# Tuning a minibinder against a Streptomyces ASCH domain protein

A tryptophan on a short helix stands out at this site on the target, an ASCH domain-containing protein from Streptomyces. Around it lie nonpolar side chains, an aspartate and an arginine, which face a 63-residue minibinder.

Target sequence: MILSELDVRALTIRQPWAALIACGVKPVENRSWPLPASFSGPLLIHAGMRDDADGWRALRAEPRSTDRTTAQVDYGAIIAVAMNVTCHRDTGCCRDRWGEPGVWHWVLDDVRRLPEPISATGRLKLWTPEPEAASAALAVPQSTG

Starting binder sequence: MKVKGLTKEFEKKIKEFAKKVKESKDKLTFGEIFDEVEKIVSSGKFSEKQKNVLALQVYLGVN

Predicted complex (target, then binder):
């Protein structure tokens, strides 16, 4: 099928960050390694099974608020798609967008939350999802929210 | 709102709080929301993870 020919990748992200990404609160993902230059999306956002304990503690101290629409917090599932992703090394930038110092900033654009999560086992780094899961995730309309 | 062990009574209280947060002129931080969720569910047996998930669902909106 045409969708099975797209270069679709997935990234596993621990909670609470996966939920913040899926709802558009957190448009920058922080990684010690860069996005491959040949890839710009679509990127499936996979919520891992493990929590980022330091992440939950940091969130409790976070001064920012939000009034985004509701999302369930899911584990072990694809929960969103970023239709475009770009990458740059931190230069003291993106602090207002959840960018951290000293790492690569993956800027996620046109993030579309899935109406239902798709169960999937995560893998390290940038991985290739099963074609059926990729097809299902990419069928999500932009205007439904 | 899906958290294992969440009774309808606690769920009702959390949803009422979430509605107040959504309608408020004052926006709350995650930490402020967590503290209130912890108070609401204090008579129950909820793990730190369960409280984190409840609070995050309020922080990001409910429904």
């Amino acid at each position: 099928m045409i969708l099975s020919e797209l270069d679709v990748r997935a990234l596993t992200i621990r909670q609470p960050w996966a939920a913040l990404i899926a709802c558009g609160v957190k448009p920058v993902e922080n990684r010690s390694w860069p996005l491959p230059a040949s890839f710009s999306g679509p990127l499936l956002i996979h919520a891992g099974m493990r929590d980022d304990a330091d992440g939950w503690r940091a969130l409790r101290a976070e001064p920012r608020s939000t009034d985004r629409t509701t999302a369930q917090v899911d584990y072990g599932a694809i929960i969103a798609v970023a239709m475009n992703v770009t990458c740059h090394r931190d230069t003291g930038c993106c602090r207002d967008r959840w960018g951290e110092p000293g790492v690569w900033h993956w800027v996620l654009d046109d993030v579309r939350r899935l109406p239902e999560p798709i169960s999937a086992t995560g893998r390290l780094k940038l991985w290739t999802p099963e074609p059926e899961a990729a097809s299902a995730a990419l069928a999500v309309p932009q205007s439904t929210g | 709102m899906k958290v294992k062990g969440l009774t309808k009574e606690f769920e009702k209280k959390i949803k009422e709080f979430a509605k107040k947060v959504k309608e408020s002129k004052d926006k709350l931080t995650f930490g402020e929301i967590f503290d209130e969720v912890e108070k609401i569910v204090s008579s129950g047996k909820f793990s730190e993870k369960q409280k984190n998930v409840l609070a995050l669902q309020v922080y990001l909106g409910v429904n």

All structures here are modeled, so read every effect on binding as a prediction rather than a measurement. Each trial mutates the binder's parent sequence, meaning the best design so far, and mutations are carried forward only when they improve on it.

## Trial 1: Isoleucine in place of Leu60

What does isoleucine in place of Leu60, in the binder's third helix, do?

Result: Computed binding goes down. Leu60 rests against target Ala19, Leu20 and Cys23 and shares a backbone hydrogen bond with target Thr70, whereas the mutant cannot be placed reliably. Isoleucine branches closer to the backbone, which may fit poorly in this parent sequence.

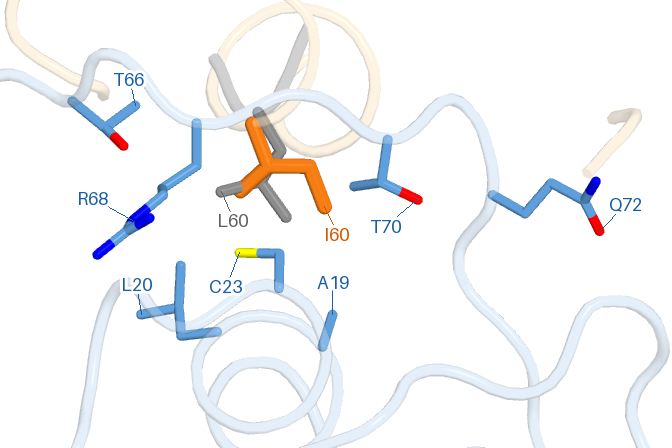
Isoleucine in place of Leu60, with the old side chain gray, the new one orange and target residues, including Ala19, Leu20 and Cys23, blue. Only one of the repeated predictions is pictured each time, with dashes for its possible hydrogen bonds; only those that persist from model to model count as bonds in the text.

## Trial 2: Histidine in place of Lys2, tyrosine in place of Lys27

How does the binder fare when two loop lysines become aromatic?

Result: The pair is expected to reduce affinity. Lys2 touches target Gln72, while Lys27 lies against target Ser65 and forms a salt bridge with Asp67. Losing that charge pair may matter, but the new pose is uncertain and neither mutation is tested alone.

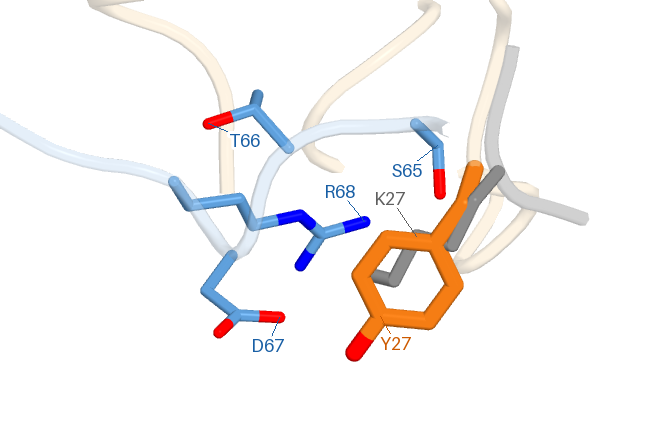
Tyrosine in place of Lys27, with target Ser65, Thr66, Asp67 and Arg68.

## Trial 3: Threonine in place of Lys2, leucine in place of Tyr59

What follows from smaller side chains at these loop and third-helix positions?

Result: Computed binding falls. The binder's Tyr59 hydrogen-bonds to the backbone of target Arg64 and leans on Ser65 and Thr66. Leucine lacks both ring and hydrogen-bonding group, a possible reason no dependable pose emerges, though Thr2 may contribute.

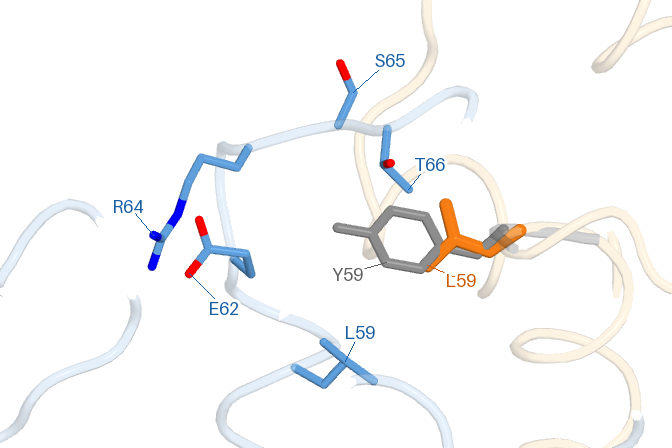
Leucine in place of Tyr59, with target Arg64, Ser65 and Thr66.

## Trial 4: Proline in place of Leu28, isoleucine in place of Gln57

What comes of a loop proline and a more hydrophobic third helix?

Result: These mutations are expected to enhance affinity, and both join the parent sequence. Leu28 grazes target Ser65 and Thr66, and Pro28 only Ser65. Gln57 contacts target Val73 and hydrogen-bonds to its backbone, while Ile57 merely brushes Ala71 and Val73. The contacts do not explain the gain, though proline might stiffen the loop.

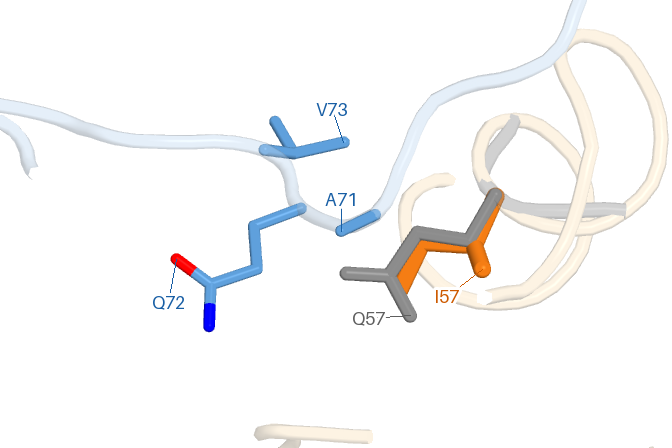
Isoleucine in place of Gln57, with target Ala71, Gln72 and Val73.

## Trial 5: Asparagine in place of Lys27

How does a shorter, neutral side chain do in this loop?

Result: Computed binding goes down. Lys27's contact with target Asp67 gives way to a backbone hydrogen bond with Ser65, and binder Val53 gains contact with target Tyr75. A positive charge near the aspartate may be worth more than these additions.

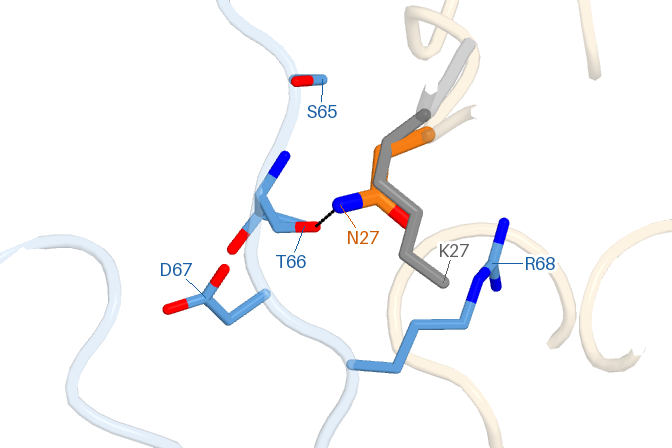
Asparagine in place of Lys27, with target Ser65 and Asp67.

## Trial 6: Asparagine in place of Lys27, phenylalanine in place of Asn52

What if the same loop mutation comes with an aromatic ring in the third helix?

Result: Computed binding drops sharply. Asn52 sits against target Trp56 and hydrogen-bonds to Arg60, while the mutant has no trustworthy pose. Asn27 alone costs less, so Phe52 probably adds to the damage.

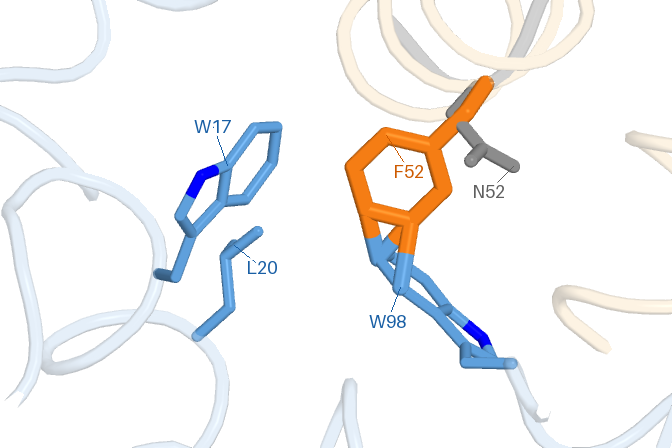
Phenylalanine in place of Asn52, with target Trp17, Leu20 and Trp98 and the old binder overlaid on the new pose.

## Trial 7: Isoleucine in place of Phe30

Can an aliphatic side chain stand in for this second-helix ring?

Result: The mutation is expected to reduce affinity greatly. Phe30 nestles against target Trp56, Leu59 and Arg60, and with isoleucine the binder's placement becomes uncertain. Hydrophobicity alone seems insufficient, so the ring's shape and reach probably matter.

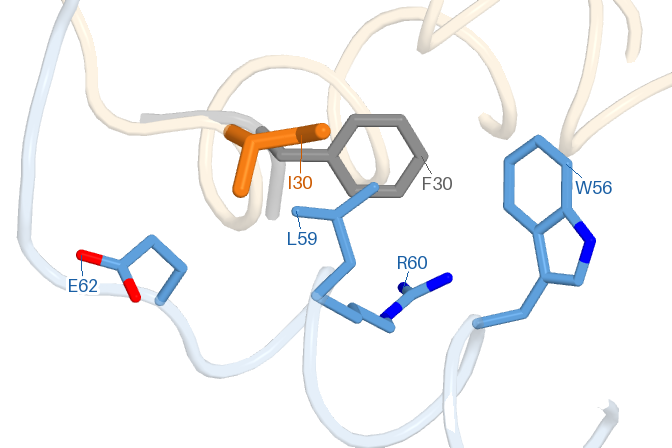
Isoleucine in place of Phe30, with target Trp56, Leu59 and Arg60.

## Trial 8: Arginine in place of both Lys2 and Phe30

What do arginines do at these two positions?

Result: Computed binding goes far down, with no reliable pose. Lys2 has no steady target partner in this parent sequence, so the likelier cause is putting a charge where Phe30 meets target Trp56 and Leu59.

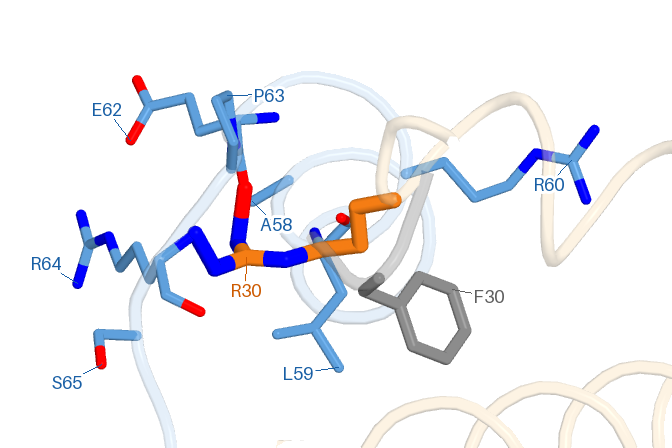
Arginine in place of Phe30, with target Leu59, Arg60 and Glu62.

## Trial 9: Asparagine in place of Lys27, isoleucine in place of Asn52

How does a branched hydrophobic residue at binder position 52 combine with Asn27?

Result: A large reduction in affinity is expected, beyond that of Asn27 alone. The new contacts are uncertain, but isoleucine offers no polar group where Asn52 meets target Arg60, which may explain the extra loss.

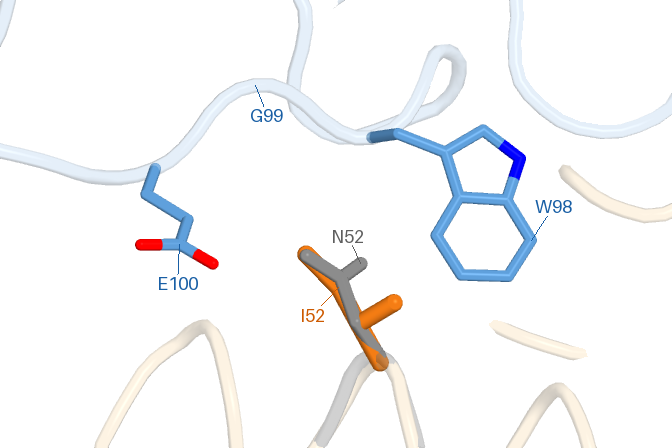
Isoleucine in place of Asn52, with target Trp98, Gly99 and Glu100 and the old binder overlaid on the new pose.

## Trial 10: Tryptophan in place of Val53, aspartate in place of Leu56

What happens when the third helix gains both bulk and charge?

Result: Computed binding falls steeply, and no convincing complex emerges. Both original residues touch target Val73, and Leu56 also reaches target Pro16 and Trp56. Aspartate may be costly to bury there, tryptophan may be too large, or both.

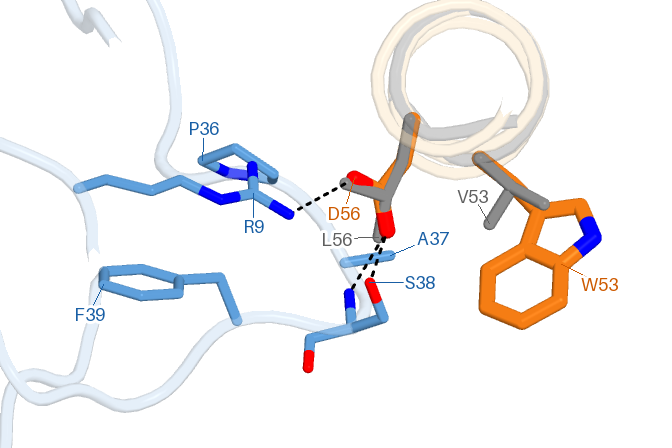
Tryptophan in place of Val53 and aspartate in place of Leu56, with target Arg9, Pro36 and Phe39 and the old binder overlaid on the new pose.

## Trial 11: Glutamine in place of Ile57, isoleucine in place of Leu60

How does restoring the binder's Gln57 work alongside Ile60?

Result: Together they are expected to reduce affinity sharply. Ile57 only skims the target, while Leu60 fits against target Ala19, Leu20, Cys23 and Val25. The mutant's pose is unresolved. Disturbed packing would echo trial 1, but the reversion may also contribute.

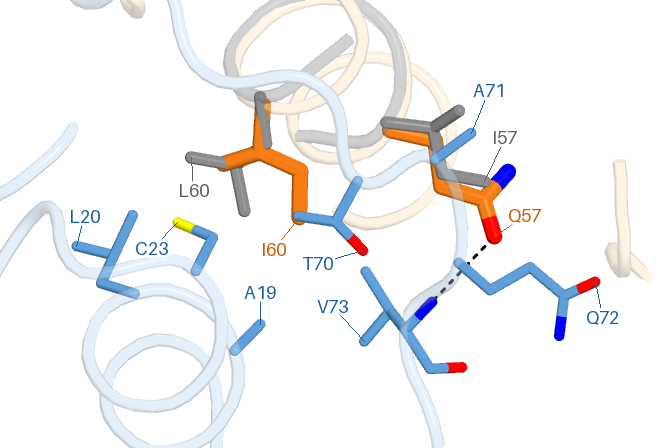
Glutamine in place of Ile57 and isoleucine in place of Leu60, with target Ala19, Leu20, Cys23 and Val73.

## Trial 12: Leucine in place of Asn52, threonine in place of Leu60

What if one third-helix position turns nonpolar and another polar?

Result: Computed binding goes down a long way, leaving no dependable pose. Leucine cannot reproduce Asn52's hydrogen bond to target Arg60, and threonine offers less nonpolar surface to target Leu20 and Cys23. Either could be responsible.

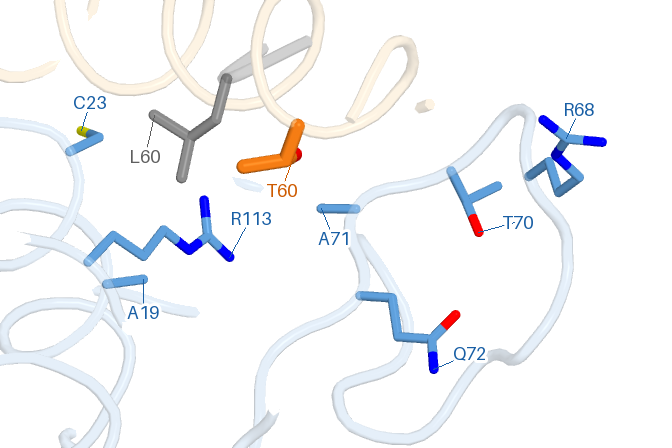
Threonine in place of Leu60, with target Ala19, Cys23 and Thr70.

## Trial 13: Arginine in place of Phe30, isoleucine in place of Phe34

How does the second helix do without these two rings?

Result: Predicted affinity is much lower. Both phenylalanines contact target Arg60, and Phe30 also meets Trp56 and Leu59. An arginine might repel target Arg60, though the mutant is too uncertainly placed to confirm this.

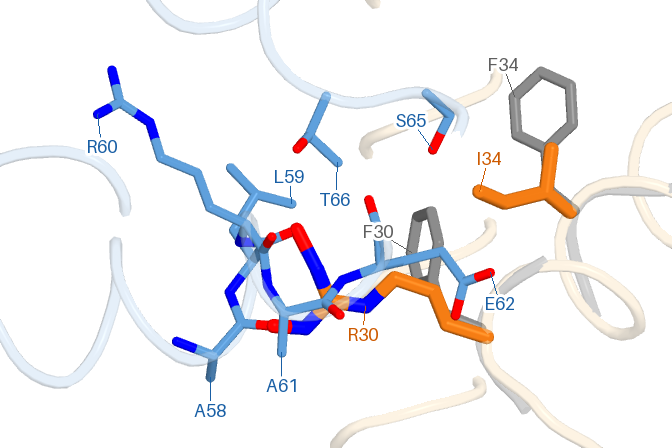
Arginine in place of Phe30 and isoleucine in place of Phe34, with target Leu59, Arg60 and Glu62 and the old binder overlaid on the new pose.

## Trial 14: Tryptophan in place of Leu60

Does a much larger hydrophobic side chain suit this position?

Result: Computed binding plunges. Leucine's contacts with target Ala19, Leu20, Cys23 and Val25 give way to an unsettled pose, suggesting that this patch has too little room for a double ring.

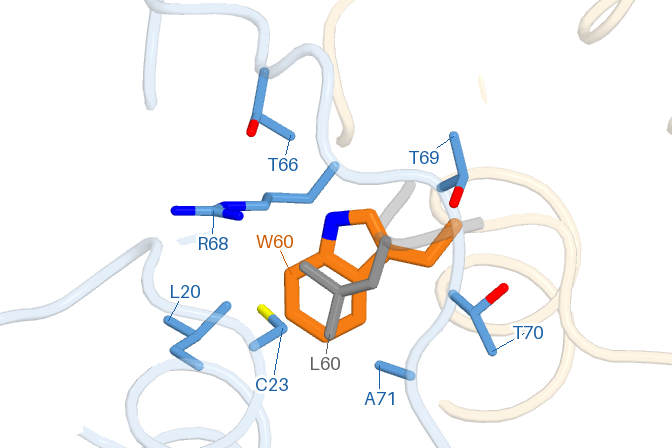
Tryptophan in place of Leu60, with target Leu20, Cys23 and Thr70.

## Trial 15: Tryptophan in place of Phe30, phenylalanine in place of Asn52

What does more aromatic surface around target Trp56 do?

Result: It is expected to reduce affinity by a wide margin. Both original residues touch that tryptophan, and the mutant finds no reliable arrangement. Crowding or lost polarity could explain this, but the two mutations cannot be separated.

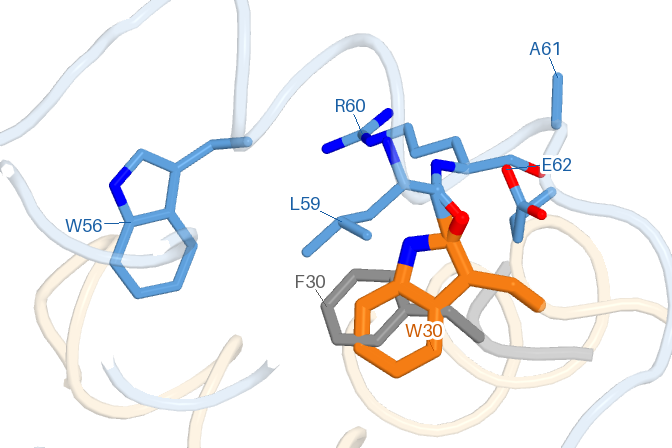
Tryptophan in place of Phe30, with target Trp56, Leu59 and Arg60.

## Trial 16: Leucine in place of Asn52, isoleucine in place of Leu60

How do these two aliphatic replacements fare together?

Result: Computed binding declines steeply, and the new contacts cannot be trusted. The pair removes the amide that bonds to target Arg60 and reshapes the side chain facing target Leu20 and Cys23. Both may contribute.

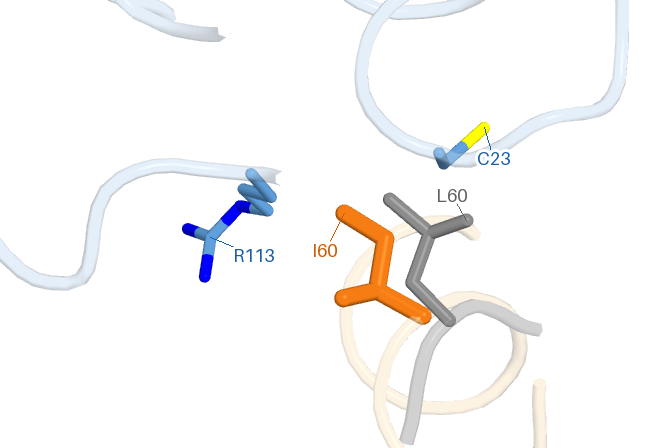
Isoleucine in place of Leu60, with target Cys23 and Arg113 and the old binder overlaid on the new pose.

## Trial 17: Arginine in place of Asn52

What does a long, positively charged side chain do here?

Result: Computed binding goes up greatly, and Arg52 enters the parent sequence. It keeps the contact with target Trp56 and trades the hydrogen bond to Arg60 for a salt bridge with Asp51. Arginine plausibly suits this spot because it can lie along the ring while reaching the acid.

Elsewhere, binder Lys2 gains a salt bridge with target Glu116, and binder Val21 meets target Arg64. The predicted gain survives several apparent costs: binder Phe34 and Glu48 lose touch with target Arg60, and binder Lys27 leaves target Asp67 and sits near the like-charged Arg64.

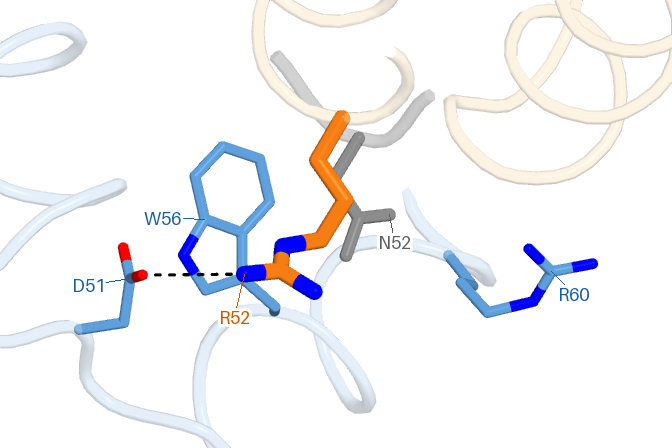
Arginine in place of Asn52, with target Asp51, Trp56 and Arg60.

## Trial 18: Isoleucine in place of Leu60, proline in place of Val62

What happens when Ile60 comes with a proline in the binder's tail?

Result: The pair is expected to enhance affinity, and both mutations are kept. Ile60 retains leucine's contacts with target Ala19, Leu20 and Cys23, adds Arg68, Thr69 and Thr70, and makes a backbone hydrogen bond to Arg64. Val62 grazes target Thr69, and Pro62 also brushes Thr70.

Binder Lys2, Ile57 and Tyr59 pick up target Gln72, Thr70 and Leu20, respectively, and binder Lys27 is no longer close to target Arg64. Since Ile60 lowers computed binding in trial 1, its effect seems to depend on context, perhaps Pro62 or Arg52. Neither new mutation can take sole credit.

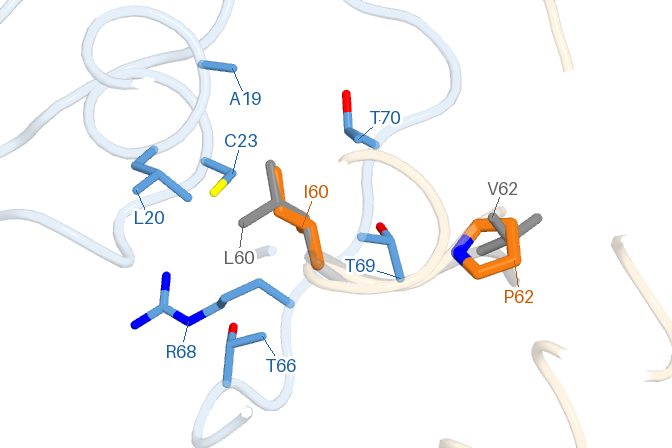
Isoleucine in place of Leu60 and proline in place of Val62, with target Ala19, Leu20, Cys23, Thr69 and Thr70.

## The resulting design

The best design comes from trial 18 and carries Pro28, Arg52, Ile57, Ile60 and Pro62. Its computed binding is far above that of the start, and its interface is modeled with confidence.

Final binder sequence: MKVKGLTKEFEKKIKEFAKKVKESKDKPTFGEIFDEVEKIVSSGKFSEKQKRVLALIVYIGPN

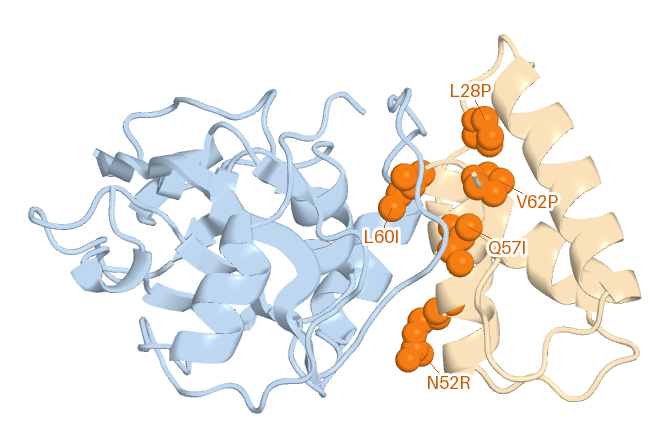
The whole final complex, with the target pale blue, the binder pale orange and side chains that differ from the start as orange spheres.

## What this target wants from a binder

The predictions favor surrounding target Trp56 with three binder residues: phenylalanine at 30, leucine at 56, and arginine at 52, which also pairs with target Asp51. They also favor a medium-sized aliphatic residue at binder position 60 against target Ala19, Leu20 and Cys23. Leucine serves there, while isoleucine comes out ahead only in the design that also has Arg52 and Pro62.

In the modeled interface, binder Val53 covers target Val73, and binder Tyr59 hydrogen-bonds to the backbone of target Glu62 and Pro63. On the binder, Pro28 and Ile57 are favored as a pair, and lysine is preferred to asparagine at 27.

The predictions argue against isoleucine at binder position 30 and tryptophan at 60. With less certainty, because the mutations come in pairs, they also discourage hydrophobic residues at 52, arginine or tryptophan at 30, bulk at 53, negative charge at 56, leucine at 59 and threonine at 60.